The starting design was a nanobody modelled against CGI121, a subunit of the Malassezia EKC/KEOPS complex.

Target: METVTLPAAFPAAYRQVYLAKFEGVSNGGALKEALIAASKTPADSAERKRMDFAFIDARLVLSRQQLLTAVVQAIVAADRVSWKDELRVGMKTPSIHSEILWTLNPNNNIADALRQFGVAASTETLILVHVCALPPAGPDPVALAQHMDALVDGTLVAGVDTPVMASLALEPDSRRWKDVGKTYKLQETRAFQQHDTQAVEALVCSTVATKYVGA

Starting nanobody: EVQLVESGGGVVQPGGSLRLSCAASGFTFPIKIMYWYRQAAGIERELIASIKRSGRTKYVDSVKGRFTISRDNSENTMYLQMNSLRAEDTGLYYCAAISLDRPVEGFGPPLYWGQGTLVTVSS

Here is the predicted structure of the unmutated complex.
């Protein structure tokens, strides 16, 4: 599990980001069903708290920067009180963790965001994200890691020194490459046509960074 | 309430074997993951092995190849087969489990603990 501490300028409730990657996942369908079941319970229920993570299919996630940009944008959307700007757009989803999935998706369709980036029965590589306060106001990191490991039937990848995204390199002309181009509408860009992997990753990050402009 | 009861500890010679058991009861949700911890005198409790309900296992390096964790989901019982025992394996062995009956909170892990069973490896 990777830990990211955000600067003190971030709201106290959203200063800590935990990232975990699981491979060989076998319970993606059960996780999706549990998320749907939890969404039908009261907002403060144990069921919602148990499932309070972003469950992200890693297929269209290209870089750590793409993912963390989505997290930061979701936090900014959640913290509408810190900004006096009357044009500031709030969250489009019920939770910060579902907001991360919406922010990753380049269009404004929440159902499409869940379909493209959400956990499914077909999910083989799964990323869990939890955004919270720093300990002790937020959960103990050891307990949180144990909870994630209990939820996901898969292999927790990355030790303390291995970045979550280290094994997710994009290959040109792969199925994943084509799916990224289609999802982010990059097929007519010079970066995509020239198989420039770094430039494609930068365009994807820029798309995520500008998600709330004009929304 | 979740209860975990260990058994099978005892005195054994170096190179010997023991089989520990942990019976779980009193839970609402199926226990997804169970653990064996050990505590030598004057040392903090350390995780040595874990097993998921699916059968996936994890071991610390010091016990790999010597210890085998298993579980019987129908009996809600976990086992630890300990072979090629060494003097440094002496200690209290604890069963622990995560029940998803309780969400993670800001203070401490959501673990349930057994009382421990003593393993002594001496000639």
């Amino acid at each position: 599990m990777e830990t990211v501490t955000l600067p003190a300028a971030f709201p106290a409730a959203y200063r800590q980001v935990y990232l975990a990657k699981f491979e060989g996942v076998s319970n993606g369908g059960a996780l999706k069903e549990a998320l749907i079941a939890a969404s039908k319970t009261p907002a403060d229920s144990a069921e919602r708290k148990r499932m309070d993570f972003a469950f992200i299919d890693a297929r269209l996630v290209l870089s750590r920067q793409q993912l963390l940009t989505a997290v930061v944008q979701a936090i900014v959307a959640a913290d509408r009180v810190s900004w006096k700007d009357e044009l500031r757009v709030g969250m489009k989803t019920p939770s910060i963790h579902s907001e991360i999935l919406w922010t990753l998706n380049p269009n404004n369709n929440i159902a499409d965001a869940l379909r493209q980036f959400g956990v499914a029965a077909s999910t083989e590589t799964l990323i869990l994200v939890h955004v919270c306060a720093l300990p002790p106001a937020g959960p103990d990191p050891v307990a949180l890691a144990q909870h994630m490991d209990a939820l996901v039937d898969g292999t927790l990848v990355a030790g303390v020194d291995t970045p979550v995204m280290a094994s997710l390199a994009l290959e040109p002309d792969s199925r994943r490459w084509k799916d990224v181009g289609k999802t982010y509408k990059l097929q007519e860009t010079r970066a995509f046509q020239q198989h420039d992997t770094q430039a494609v990753e930068a365009l994807v990050c820029s798309t995520v960074a500008t998600k709330y402009v004009g929304a | 309430e979740v209860q975990l009861v260990e058994s099978g500890g005892g005195v054994v010679q170096p190179g010997g074997s023991l089989r520990l058991s942990c019976a779980a009861s009193g839970f609402t949700f199926p226990i997804k993951i169970m653990y064996w911890y050990r505590q030598a005198a004057g040392i903090e409790r350390e995780l040595i092995a874990s097993i998921k309900r699916s059968g996936r296992t994890k071991y610390v390096d010091s016990v790999k190849g010597r210890f085998t964790i298993s579980r019987d989901n129908s009996e809600n019982t976990m086992y630890l087969q300990m072979n090629s025992l060494r003097a440094e394996d002496t200690g209290l062995y604890y069963c622990a489990a995560i029940s998803l009956d309780r969400p993670v909170e800001g203070f401490g892990p959501p673990l349930y603990w057994g009382q421990g069973t003593l393993v002594t490896v001496s000639s």

Numbering runs sequentially along each chain rather than by an antibody scheme. The nanobody's CDR1 and CDR3 loops lay against the target helix carrying Ala143 to Ala150 and reached across to Lys49 and Arg50. CDR2 made polar contacts with the target's Asp149, Asp153 and nearby backbone. All structures were computed, so every effect on binding is a prediction rather than a measurement.

Each candidate was built on the best design so far, called the reference. Replacements were always in the binder, and the residues they touched belong to the target.

The first candidate changed Lys32 to Pro and Ile33 to Leu in CDR1, where both had rested on Ala150. Here the pair raised predicted binding greatly and became the reference. Pro32 only grazed Ala150, while Leu33 covered both Asp149 and Ala150. The binder shifted, bringing its Phe107 onto target Pro139 and taking its Phe29 off Arg50. Leucine's shape may suit the helix better, but neither replacement was tested alone.

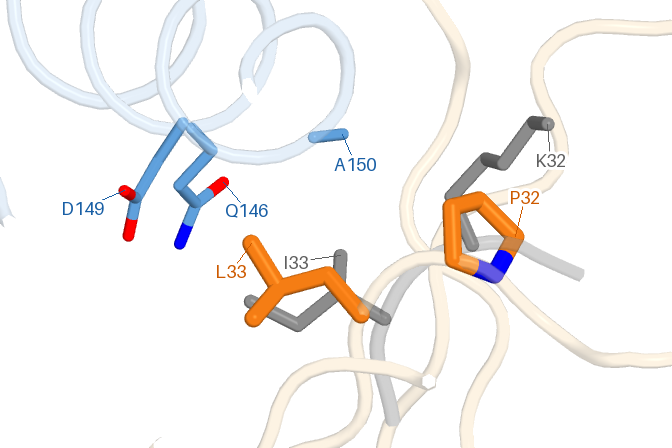
Lys32 to Pro and Ile33 to Leu near Asp149 and Ala150, with old side chains gray, new ones orange and target residues blue. The close-ups each come from a single predicted structure, whose polar contacts are dashed; the text goes by what most predictions agree on, which may be fewer bonds.

Next came Lys52 to Thr and Arg56 to Phe in CDR2, with Asp101 to Ser in CDR3. Lys52 and Arg56 had formed salt bridges with Asp149 and Asp153 respectively, plus hydrogen bonds to target backbone; Asp101 had brushed Arg50. Predicted affinity fell sharply. The binder could not be placed reliably, plausibly because both target aspartates had lost their positive partners.

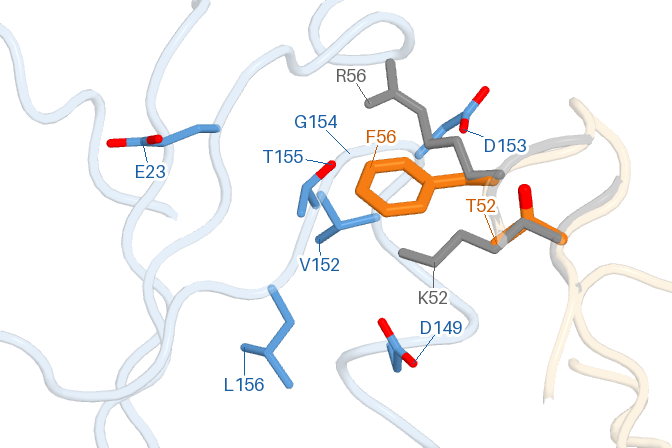
Lys52 to Thr and Arg56 to Phe, laid onto the earlier pose, near target Asp149 and Asp153.

Leu33 to His and Tyr35 to Thr altered the CDR1 leucine on Asp149 and Ala150 and a tyrosine skimming Gln146. Swapped into the reference, they severely impaired modelled binding. In a shifted pose, His33 scarcely reached Asp149 and Thr35 made no lasting contact, suggesting that packing against the helix mattered.

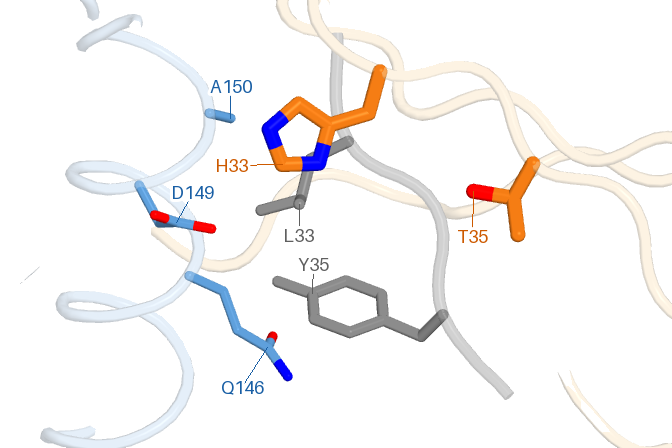
Leu33 to His and Tyr35 to Thr near target Gln146, Asp149 and Ala150.

Leu33 to Asn and Arg56 to Asn changed that same leucine and the arginine paired with Asp153. Here the replacements lowered predicted binding steeply, and no dependable pose emerged. Short, neutral asparagine probably supplied neither leucine's nonpolar surface nor arginine's reach and charge.

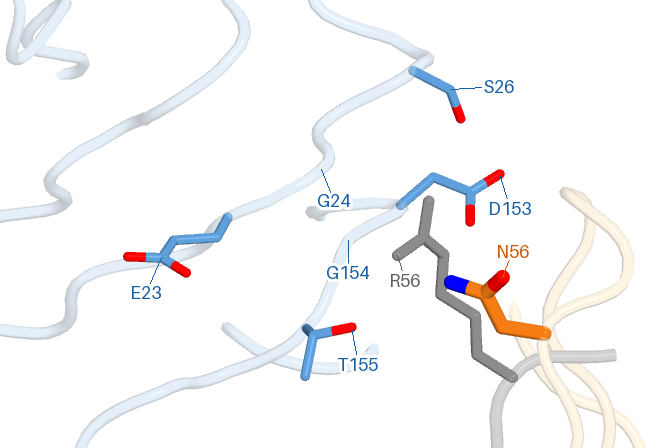
Arg56 to Asn near target Gly24, Asp153 and Thr155.

Another candidate combined Leu33 to His with Arg102 to Gly and Phe107 to Tyr in CDR3. Leu33 had sat on the helix and Phe107 on Pro139, while Arg102 had no regular partner. Computed affinity was far lower. Without a trustworthy pose, contacts could not explain this, although both His33 candidates had now fared poorly.

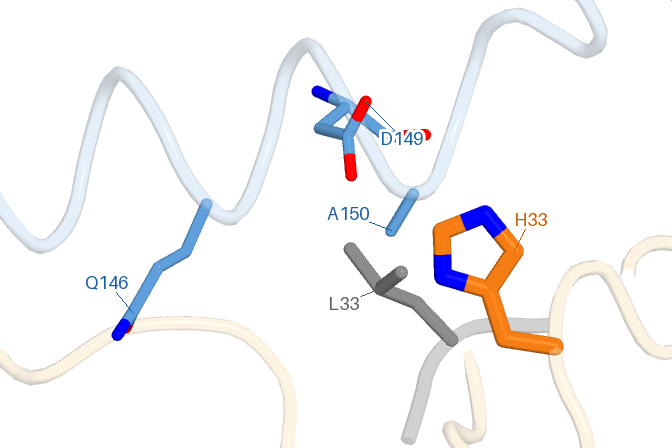
Leu33 to His beside target Asp149 and Ala150.

Pro32 to Met and Lys52 to His involved a light touch on Ala150 and the lysine linked to Asp149, Val152 and Gly154. Placed in the reference, they greatly weakened predicted binding. The pose was unresolved; histidine, shorter and mostly uncharged, likely could not sustain lysine's network.

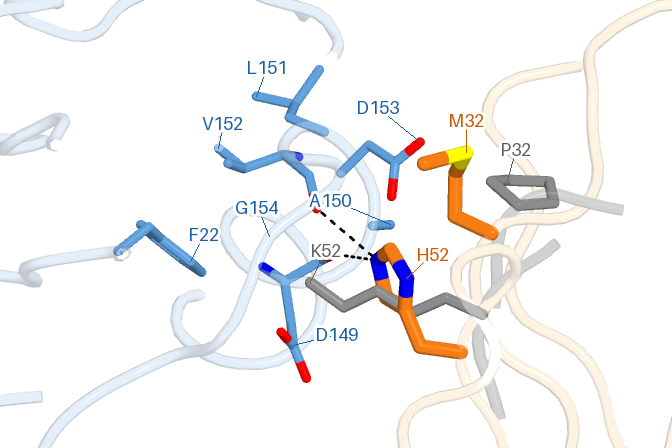
Pro32 to Met and Lys52 to His near target Asp149, Ala150 and Val152.

Leu33 to Phe, Tyr35 to Arg and Arg56 to Leu followed, at positions that had faced Ala150, Gln146 and Asp153 respectively. Here the set lowered expected binding. Phe33 kept the helix packing, but Arg35 and Leu56 found no stable partners. The binder shifted and its Ile98 left Gln146 and Ala150, which may have compounded the loss of the salt bridge.

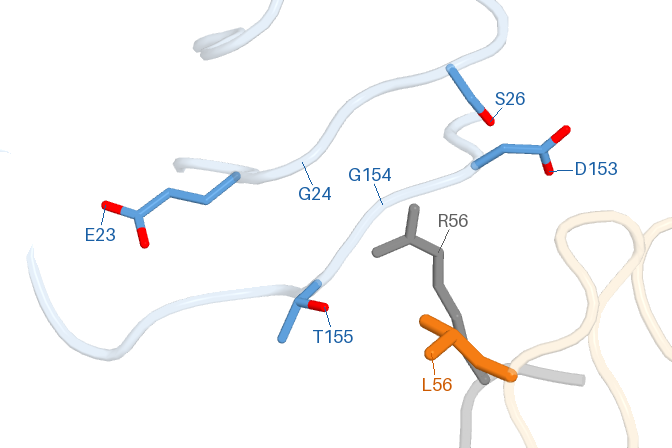
Arg56 to Leu near target Gly24, Asp153 and Gly154.

Pro32 to Ile and Arg56 to His revisited the proline beside Ala150 and the arginine spanning Gly24, Asp153 and Thr155. The affinity prediction dropped markedly. No convincing pose formed, perhaps because histidine could not bridge those target loops.

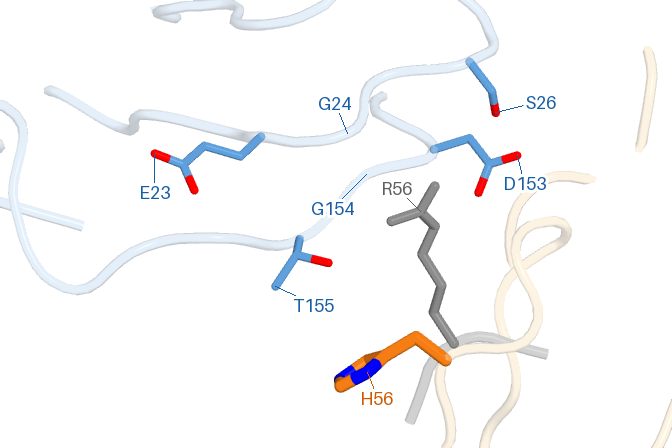
Arg56 to His near target Gly24, Asp153 and Thr155.

Tyr35 to Ser and Arg56 to Tyr changed a marginal neighbour of Gln146 and, again, the partner of Asp153. Introduced into the reference, they badly impaired computed binding. Placement was uncertain, but an aromatic ring seemed a poor substitute for positive charge at this acidic site.

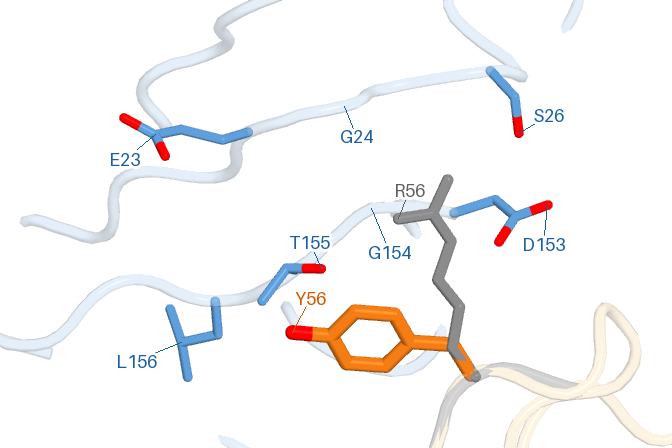
Arg56 to Tyr, laid onto the earlier pose, near target Asp153 and Thr155.

In CDR3, Val104 to Leu accompanied Gly108 to Ser. Val104 had lacked a consistent contact, and Gly108 had just reached His147. Here the pair raised predicted binding and was carried forward. Leu104 nestled against Ala143, Leu144 and His147, while Ser108 grazed Ala143. Binder Leu100 gained packing on His147 and Asp101 a salt bridge to Arg50, though Phe107 left Pro139. The longer leucine plausibly reached surface that valine could not, but its effect was not isolated.

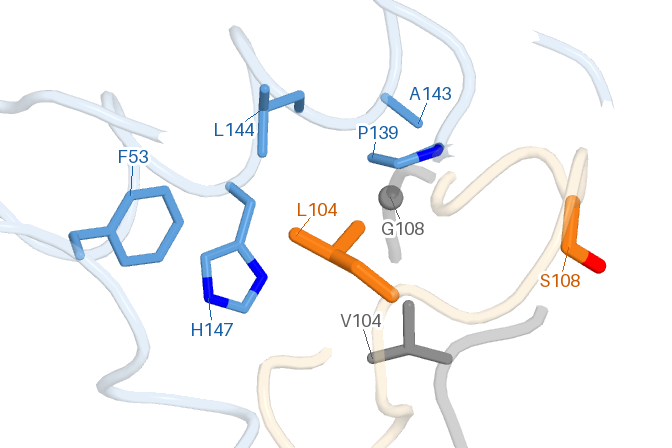
Val104 to Leu and Gly108 to Ser near target Ala143, Leu144 and His147, with the old binder laid onto the new pose.

Phe107 to Pro, Pro109 to Ser and Pro110 to Val also lay in CDR3. Phe107 had by then settled on Pro135, Pro136 and Asp140, and Pro110 on Ala143 and Gln146; Pro109 had no firm contact. Predicted affinity rose, making this the reference. Pro107 touched the target only lightly, Ser109 stayed free and Val110 held Ala143. Binder framework residue Tyr37 gained a hydrogen bond to Gln146, while the Asp101 salt bridge disappeared. Since proline restricts the backbone, relocating it may have let the loop sit more comfortably.

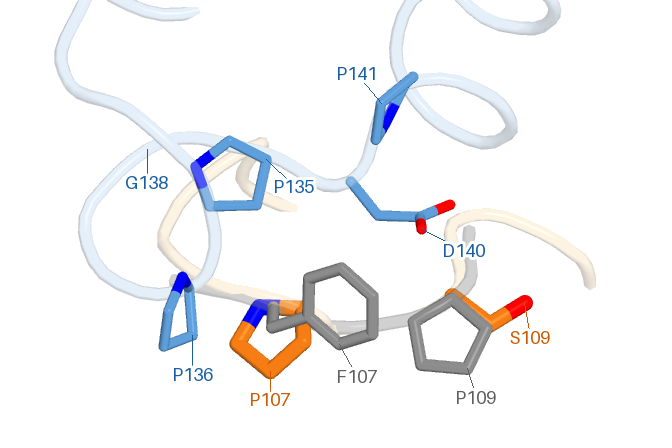
Phe107 to Pro and Pro109 to Ser near target Pro135, Pro136 and Asp140.

Ser54 to Thr in CDR2 came with Leu100 to Val in CDR3. Ser54 had hydrogen-bonded to Asp153, and Leu100 had lain among Arg50, His147, Ala150 and Leu151. Swapped into the reference, they strongly impaired predicted binding. Thr54 met Asp153 without the hydrogen bond, binder Arg56 lost its salt bridge, and Val100 stopped packing against Arg50 and His147, despite a backbone hydrogen bond to Arg50. Chemically modest replacements apparently disturbed both patches.

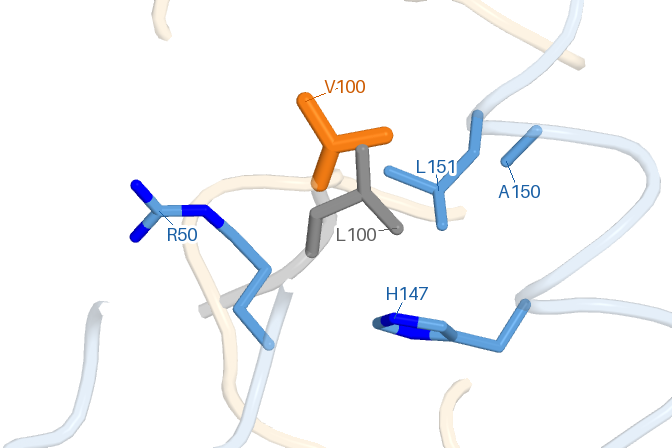
Leu100 to Val among target Arg50, His147, Ala150 and Leu151.

Leu33 to Lys, Leu100 to Met and Glu105 to Gln changed those two packing leucines and a CDR3 glutamate paired with Lys49. Here the combination lowered modelled binding. Lys33 formed a salt bridge with Asp149 but lost the packing, Met100 kept most of leucine's partners, and Gln105 let go of Lys49. The new charge pair seemingly did not repay those losses.

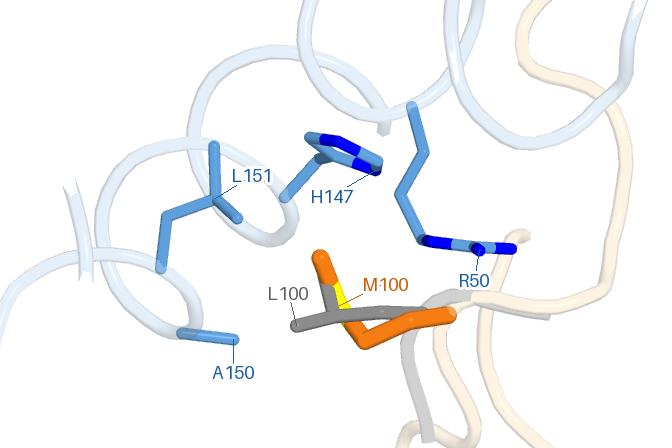
Leu100 to Met among target Arg50, His147 and Leu151.

Arg56 to Asn returned alongside Gly106 to Ser in CDR3. The arginine had paired with Asp153, and the glycine had shared a backbone hydrogen bond with Asp140. Computed affinity went down. Asn56 hydrogen-bonded to Gly154 and Thr155, Ser106 to Pro136 and Gly138, and binder Arg53 took over the Asp153 salt bridge. This rearranged network was presumably less favorable.

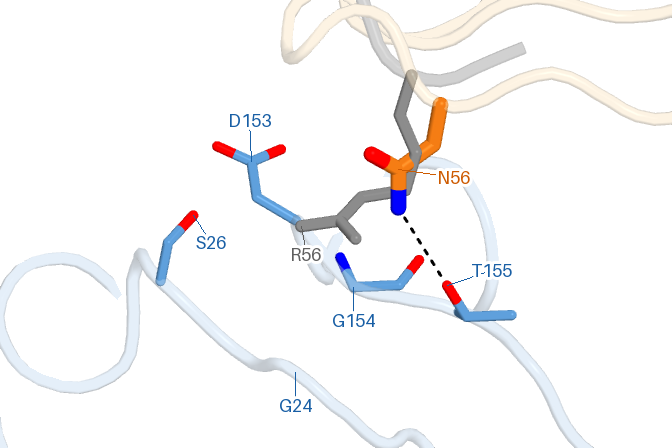
Arg56 to Asn near target Asp153, Gly154 and Thr155.

Gly106 to Asn and Val110 to Arg altered the CDR3 contacts with Asp140 and Ala143. Built into the reference, they weakened predicted binding. Arg110 kept Ala143 and hydrogen-bonded to His147, but Asn106 disengaged, and binder Tyr37 and Leu104 lost Gln146 and Ala143 respectively. The larger side chains may have unsettled the loop.

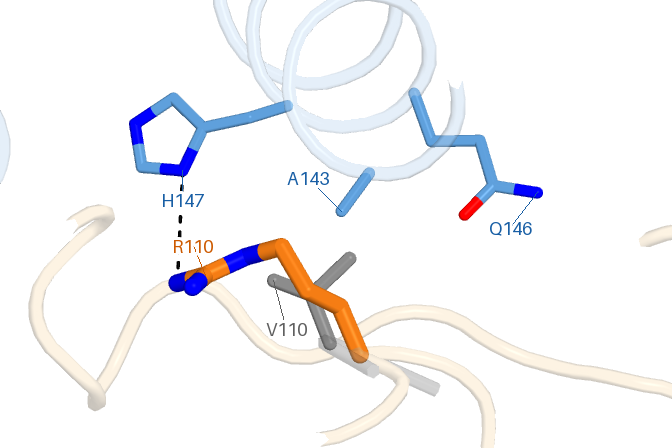
Val110 to Arg near target Ala143, Gln146 and His147.

The best design overall carried Pro32, Leu33, Leu104, Pro107, Ser108, Ser109 and Val110. It was predicted to bind far better than the start, with a confidently modelled interface.

Final nanobody: EVQLVESGGGVVQPGGSLRLSCAASGFTFPIPLMYWYRQAAGIERELIASIKRSGRTKYVDSVKGRFTISRDNSENTMYLQMNSLRAEDTGLYYCAAISLDRPLEGPSSVLYWGQGTLVTVSS

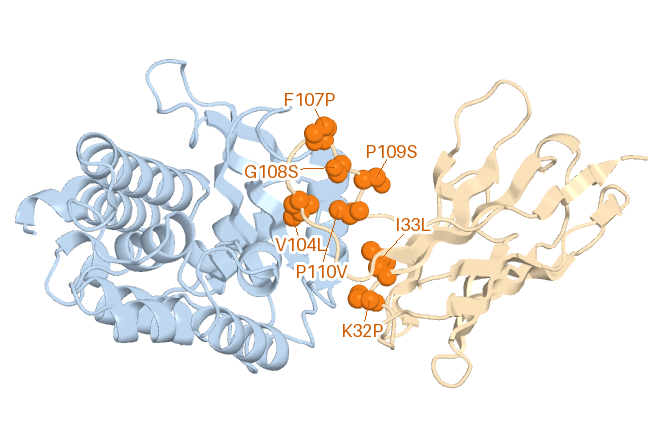
The final complex, with the target pale blue, the binder pale orange and side chains differing from the start as orange spheres.

For this target, the predictions favored a polar CDR2 anchor beside nonpolar packing on the helix. Positive Lys52 and Arg56, with the small hydrogen-bonding Ser54, served target Asp149, Asp153 and the adjoining backbone. Aliphatic binder residues Leu33, Ile98, Leu100, Leu104, Val110 and Leu111 covered the helix from Ala143 to Leu151. At the edges, binder Tyr37, acidic Glu105 and compact Gly106 engaged Gln146, Lys49 and Asp140 respectively. Because replacements always came in groups, individual roles remain inferences, but the predictions argued against removing the charge at binder position 52 or 56, making 33 polar, shortening 100 or enlarging 106.